# Predicted effects of sequence edits in an antibody Fv against an NTF2 fold domain-containing protein from Enterobacteriaceae

Target sequence (which may be one domain of a longer protein): MDFLVNSREMALELSYVYVKYIYGKEKAEFQKPYSITDDNAYWKIEGKKPETLGGNFTILIAKKDGQVLNVIHTK

Starting Fv, heavy chain (HC) then light chain (LC): VH: QVQLVQSGAEVKETGESLNISCKVSGNSFTDYFISWVRQMPGNGLEWMGRIYPENSLTNYRPSFQGHVTISADKSTSTAYLQWRSLKASDTAMYYCARSDKYDKEIGESYGSFAIWGQGTMVTVSS VL: EIVMTQSPLTLPVTPGAPASISCRSSQSLLLDDEDNFLDWYLQKPGQSPQLLIYLASIRASGVPDRFSGSGSGTDFTLKISRVEAEDVGVYYCMQSLVGYDFGQGTRLEIK

Residues are numbered sequentially along each chain as shown. All structures here are computed models, and the effects on binding are estimated from them; none has been tested by experiment.

The target site combines a helical face (Y18, Y21, I22, Y23, K27) with strands that offer apolar side chains (L60, L69, V71, I72) beside charged ones (K44, E46). In the starting model, HC L57 packs against target Y18 and V68, while HC Y102, D103, K104 and E105 line target H73, with the two acids also pairing with K27. The light chain covers the strands: LC L31 and F37 lie on I72, D32 pairs with K44 but sits near E46, and the loop from S96 to G99 follows N70 and L69. Each design below is compared with the parent sequence, meaning the best-ranked sequence so far.

## 1. HC K101R and LC L97S

Versus the parent sequence, HC K101R with LC L97S is predicted to bind worse, so the parent is retained. HC K101 packs on target I22 and Y23, and LC L97 makes a backbone H-bond to N70. Neither replacement is placed with confidence in the model, so the contacts cannot say which edit matters more.

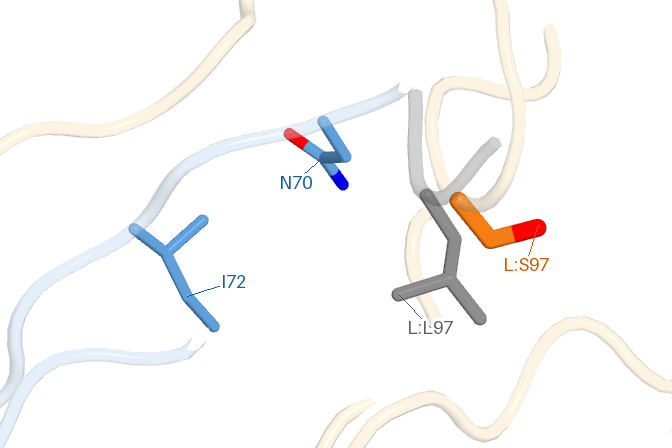
LC L97S near target N70 and I72, with the old side chain in gray, the new one in orange and target residues in blue. Here and below, any dashes link polar atoms that lie close in one sampled model; some don't hold up in repeat predictions, and the text doesn't count them.

## 2. LC D32N and LC G99L

Against the target, the LC D32N and G99L form is predicted to perform better than the parent sequence and replaces it. D32 forms a salt bridge with target K44 but lies close to the like charge of E46; N32 instead H-bonds to K44 and T58. L99 keeps the backbone pairing with L69 and adds side-chain packing there. A neutral amide probably suits this mixed-charge spot, though the two edits are not separated. A backbone H-bond from HC Y60 to Q67 is lost.

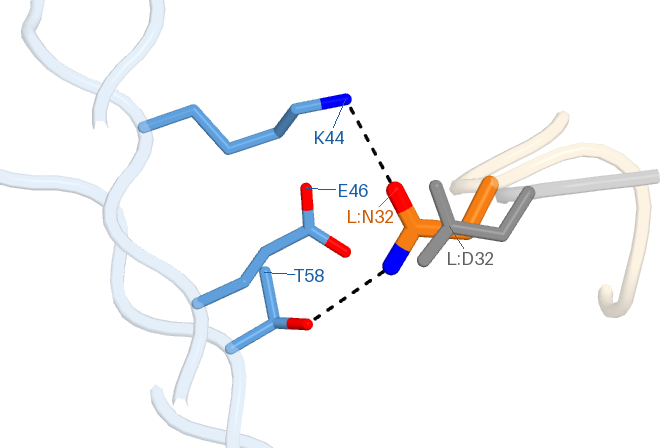
LC D32N beside target K44, E46 and T58.

## 3. HC E105D and LC L99G

Annotation for HC E105D with LC L99G: predicted affinity-reducing, and the parent stays. D105 still packs on target K75 and gains an H-bond to H73. G99 keeps its backbone pairing with L69 but has no side chain to pack there. That missing apolar contact may outweigh the new H-bond, and the regained HC Y60 backbone H-bond to Q67 does not compensate.

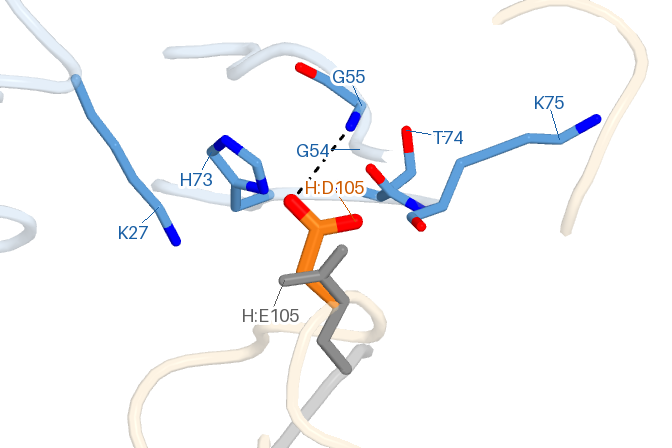
HC E105D among target K27, G54, G55, H73, T74 and K75.

## 4. HC Y102F and LC S96H

The variant HC Y102F with LC S96H is annotated as affinity-enhancing by prediction, and both edits enter the parent. F102 keeps its packing on target I72 and its backbone pairing with H73, but the backbone H-bond to Y23 is absent. H96 retains the backbone H-bond to N70 that S96 made. These contacts show no gain that would explain the ranking.

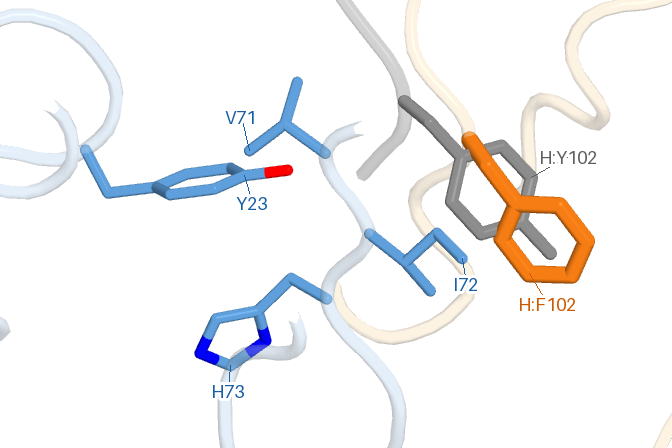
HC Y102F near target Y23, V71, I72 and H73.

## 5. HC F102Y and LC E34D

Versus the parent sequence, HC F102Y with LC E34D is predicted to bind worse, and neither edit is kept. Y102 recovers the backbone H-bond to target Y23 while holding I72 and H73, so the listed contacts actually increase. Residue 34 only grazes T74 as either acid. The contacts do not explain the loss; the added hydroxyl at HC 102 may be unwelcome, but E34D changes alongside it.

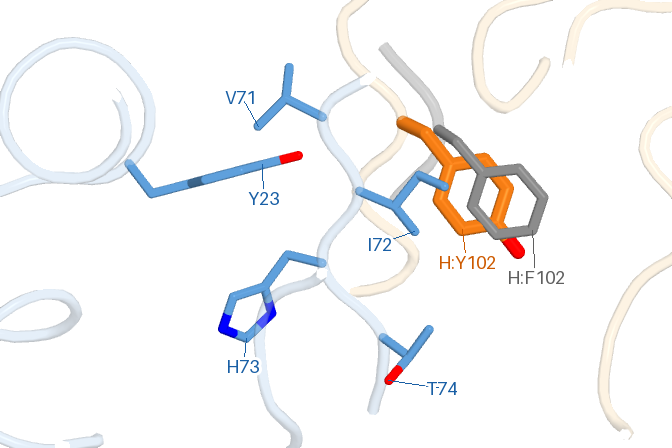
HC F102Y near target Y23, V71, I72, H73 and T74.

## 6. HC N55F

Against the target, the HC N55F form is predicted to perform better than the parent sequence, and the edit is carried forward. N55, in CDR-H2, has no steady contact with the target. F55 packs on Y21 and I22 of the helical face. With only one residue changed, the gain belongs to this edit, and the likely reason is that an aromatic ring buries apolar surface that the polar amide leaves uncovered.

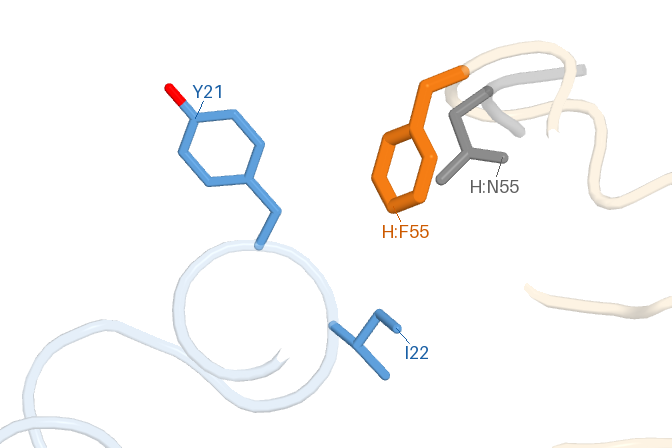
HC N55F against target Y21 and I22.

## 7. HC F102I and LC L99A

Annotation for HC F102I with LC L99A: predicted affinity-reducing, and the parent is unchanged. I102 reproduces the packing on target I72 and the backbone H-bonds to Y23 and H73. A99 keeps the backbone pairing with L69 but loses the packing, plausibly because its side chain is too short. Elsewhere, HC N59 loses its H-bond to the backbone of V68, while HC Y60 gains a backbone H-bond to Q67.

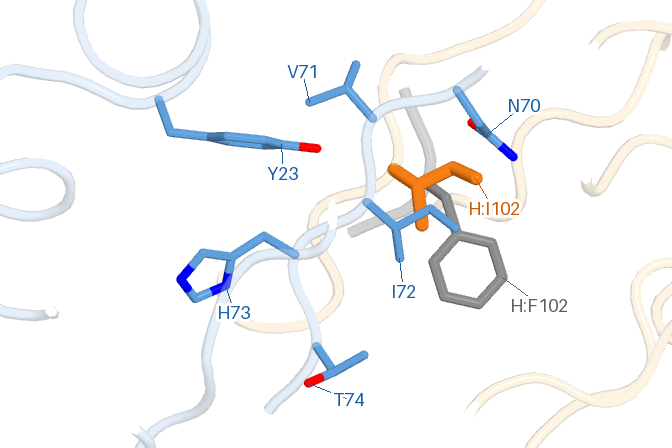
HC F102I near target Y23, N70, V71, I72, H73 and T74.

## 8. HC E105M and LC L97N

The variant HC E105M with LC L97N is annotated as affinity-lowering by prediction and is not adopted. E105 forms a salt bridge with target K27 and an H-bond to H73; M105 can make neither and packs on G54 and K75. N97 keeps the backbone H-bond to N70 but gives up L97's packing on L60. Losing charge pairing and apolar packing together is a reasonable explanation. Light-chain contacts with T58, E46 and N70 also drop out, although HC D103 gains an H-bond to H73.

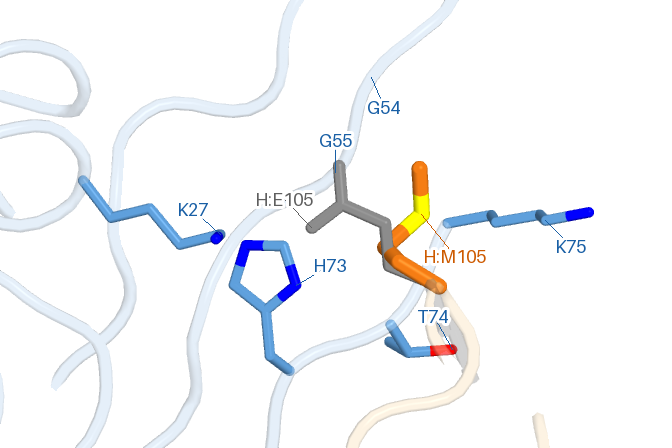
HC E105M among target K27, G54, G55, H73, T74 and K75.

## 9. HC L57M and HC T58R

Versus the parent sequence, HC L57M with HC T58R is predicted to bind better, and both edits are carried forward. M57 packs on target Y18 and V68 just as L57 does. Residue 58 stays at the margin, close to Q67 without a firm contact, whether threonine or arginine. The contacts are essentially the same before and after, so they leave the improvement unexplained.

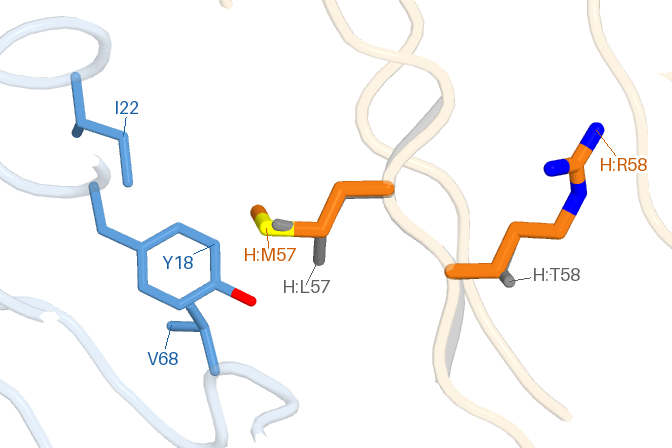
HC L57M and HC T58R near target Y18, I22 and V68.

## 10. HC G111I and LC F37L

Against the target, the HC G111I and LC F37L form is predicted to perform better than the parent sequence and becomes the new parent. G111 has no steady target contact, whereas I111 packs on I72. LC F37 packs on that same I72, and L37 only skims it and N70. HC F33 now reaches V71, HC Y52 reaches I22, and HC K101 makes a backbone H-bond to Y23, while HC F102 gives up its contacts with I72 and its backbone H-bonds to Y23 and H73. The new apolar side chain at HC 111 may drive this exchange, but the edits are not isolated.

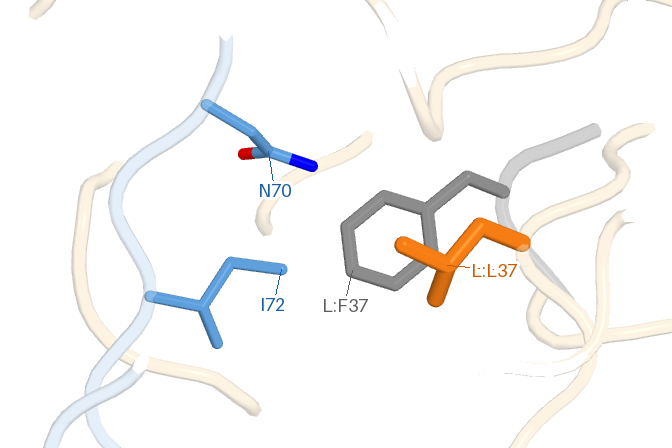
LC F37L near target N70 and I72.

## 11. HC F55D

Annotation for HC F55D: predicted strongly affinity-reducing, and the parent remains. F55 packs on target Y21 and I22; D55 still touches Y21 but loses I22. HC Y52 also leaves I22, and HC K101 loses its backbone H-bonds to Y23 and H73. LC L31 gains packing on I72. As the only edit, F55D accounts for the large drop, probably because a charged carboxylate fits poorly against an apolar, aromatic patch.

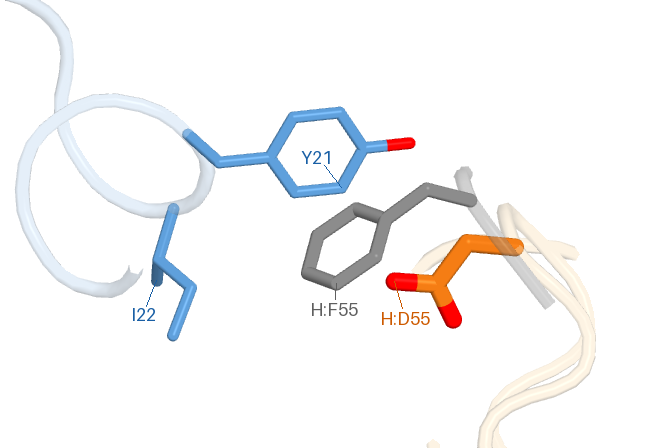
HC F55D against target Y21 and I22.

## 12. HC F102L and LC V98I

The variant HC F102L with LC V98I is annotated as affinity-lowering by prediction, and the parent is kept. F102 packs on target Y23 and H73; L102 loses both and makes only a backbone H-bond to Y23. I98 holds V98's packing on Y42 and L69. Loss of the aromatic ring is the likelier cause. HC Y52 also loses I22, and backbone pairings of HC K101 and D103 with H73 disappear.

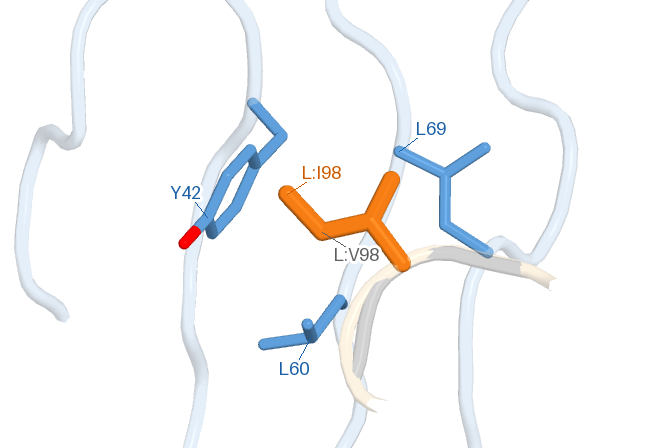
LC V98I near target Y42, L60 and L69.

## 13. LC L31F and LC L97E

Versus the parent sequence, LC L31F with LC L97E is predicted to bind far worse, and neither edit is adopted. F31 keeps L31's packing on target T58 and adds I72. E97 retains the backbone H-bond to N70 but loses the packing on L60, where a charged side chain is a poor substitute for leucine. HC K101, HC F102 and LC N32 each lose a contact as well.

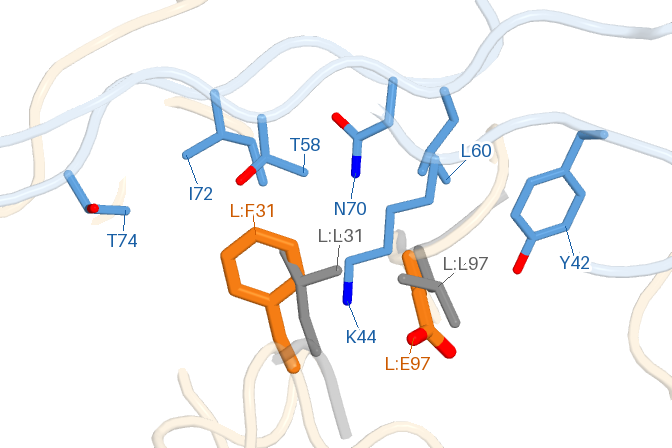
LC L97E and LC L31F among target Y42, K44, T58, L60, N70, I72 and T74.

## 14. HC F55N and LC L37F

Against the target, the HC F55N and LC L37F form is predicted to perform far worse than the parent sequence, which stays in place. N55 has no steady target contact, so F55's packing on Y21 and I22 is gone. F37 packs on I72, which L37 only skims. The binder also shifts on the target, and HC F33, Y52 and K101 lose contacts with V71 or I22. Loss of the ring at HC 55 fits the drop, though LC 37 changes too.

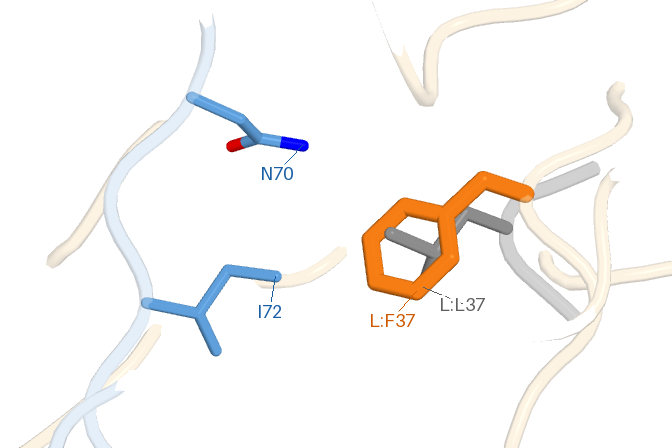
LC L37F near target N70 and I72.

## 15. HC D103N and LC L37F

Annotation for HC D103N with LC L37F: predicted strongly affinity-reducing, and the parent is retained. D103 pairs through its backbone with target H73; N103 loses that and sits loosely by I22 and Y23. F37 again packs on I72. The binding pose shifts, with HC F102 moving onto I22 and V71 while HC F33, Y52 and F55 lose packing. With the whole pose displaced, the contacts cannot assign the loss to either edit.

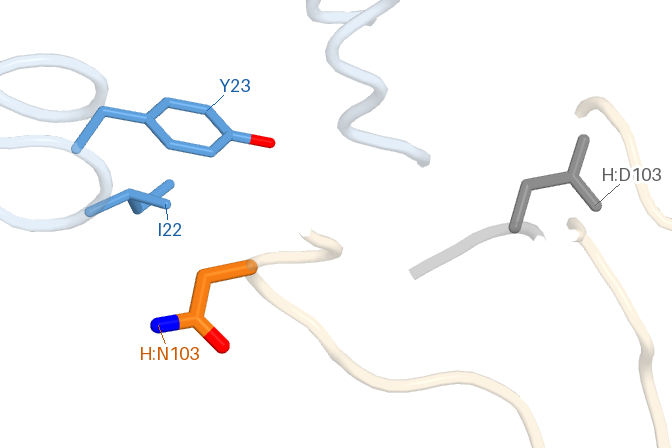
HC D103N near target I22 and Y23, with the old binder laid onto the new pose.

## 16. HC R50Y and HC Y52Q

The variant HC R50Y with HC Y52Q is annotated as strongly affinity-lowering by prediction, and neither edit is kept. Y50 preserves R50's side-chain H-bond to the backbone of target V68. Q52 has no steady contact, whereas Y52 packs on I22. A polar amide is a weak replacement for an aromatic ring there, which may contribute. Backbone H-bonds from HC K101 and D103 to Y23 and H73 are lost too.

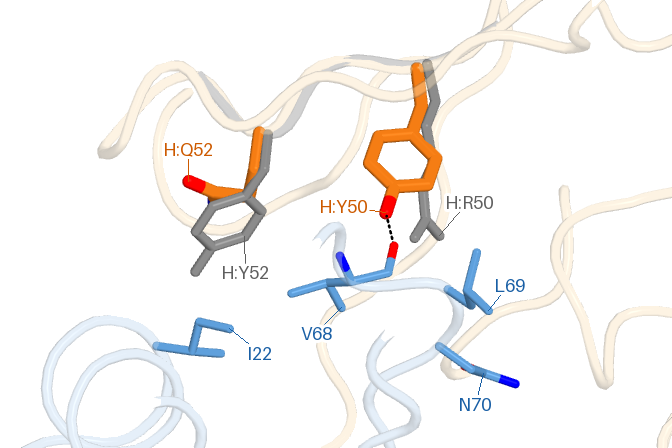
HC R50Y and HC Y52Q near target I22, V68, L69 and N70.

## 17. LC L31G and LC L99I

Versus the parent sequence, LC L31G with LC L99I is predicted to bind far worse, so the parent stands. G31 has no side chain to maintain L31's packing on target T58. I99 keeps both the backbone pairing and the packing on L69, which makes the loss at 31 the more plausible contributor. The pose shifts: HC K101 and D103 lose backbone H-bonds, while LC D33 gains a salt bridge with K49.

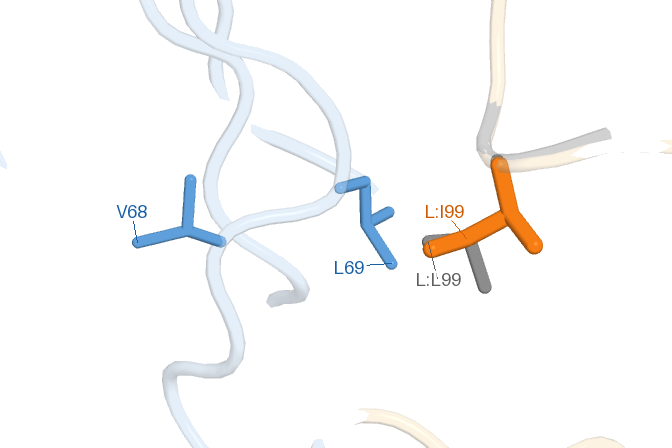
LC L99I near target V68 and L69.

## 18. HC F55R and HC N59Y

Against the target, the HC F55R and N59Y form is predicted to perform far worse than the parent sequence, which is unchanged. R55 packs on Y21 and H-bonds to its backbone, but loses I22. Y59 packs on Q67 and loses N59's H-bonds to Q67 and to the backbone of V68. Both residues trade away well-matched contacts, so the drop cannot be divided between them.

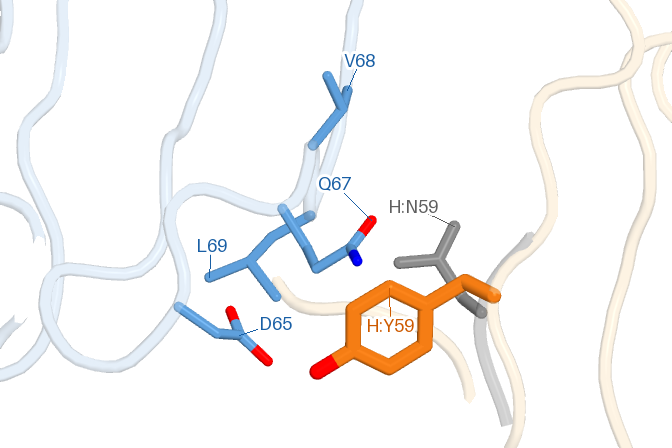
HC N59Y near target D65, Q67, V68 and L69.

## Final sequence

The best-ranked sequence is the one from design 10, predicted to bind far better than the starting Fv. It carries HC N55F, L57M, T58R, Y102F and G111I, with LC D32N, F37L, S96H and G99L.

Final Fv, heavy chain then light chain: VH: QVQLVQSGAEVKETGESLNISCKVSGNSFTDYFISWVRQMPGNGLEWMGRIYPEFSMRNYRPSFQGHVTISADKSTSTAYLQWRSLKASDTAMYYCARSDKFDKEIGESYISFAIWGQGTMVTVSS VL: EIVMTQSPLTLPVTPGAPASISCRSSQSLLLNDEDNLLDWYLQKPGQSPQLLIYLASIRASGVPDRFSGSGSGTDFTLKISRVEAEDVGVYYCMQHLVLYDFGQGTRLEIK

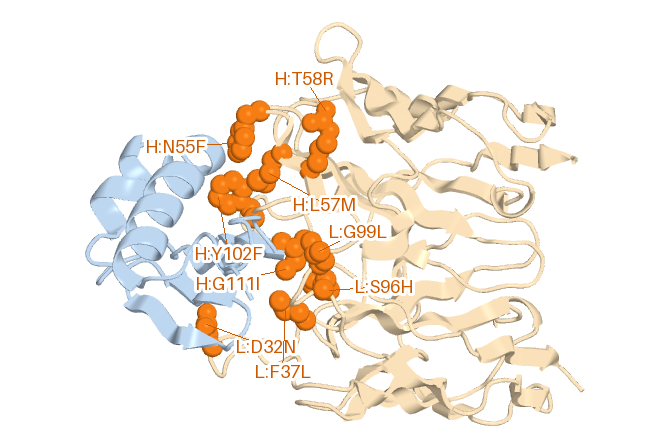
The whole final complex, with the target in pale blue, the binder in pale orange and the side chains that differ from the start as orange spheres.

## What this target favors in a binder

The predictions favor an aromatic, apolar side chain at HC 55, facing target Y21 and I22. This is the firmest lesson: phenylalanine helps when introduced alone, and aspartate hurts when introduced alone. Asparagine and arginine also rank far lower there, though in company with other edits.

At HC 102, phenylalanine outranks tyrosine, isoleucine and leucine, always with a second edit present, so an aromatic ring without a hydroxyl is a reasonable default. HC 52 seems to want its tyrosine against I22, and HC 59 its asparagine by Q67 and V68, but each rests on one paired test. An acid at HC 105, facing K27 and H73, is best left as glutamate.

On the light chain, leucine at 97 meets L60, and serine, asparagine and glutamate all rank lower in paired designs. Leucine at 99 packs on L69; glycine and alanine lose that contact, and isoleucine keeps it without a better ranking. Leucine at 31 is also best kept, and a neutral amide at 32 suits the space between K44 and E46.

The main things to avoid are charged or small polar groups against the apolar patches, and trimming side chains that pack on the strands. The benefits seen with HC M57, R58 and I111, and with LC H96 and L37, come from paired edits and still need separating.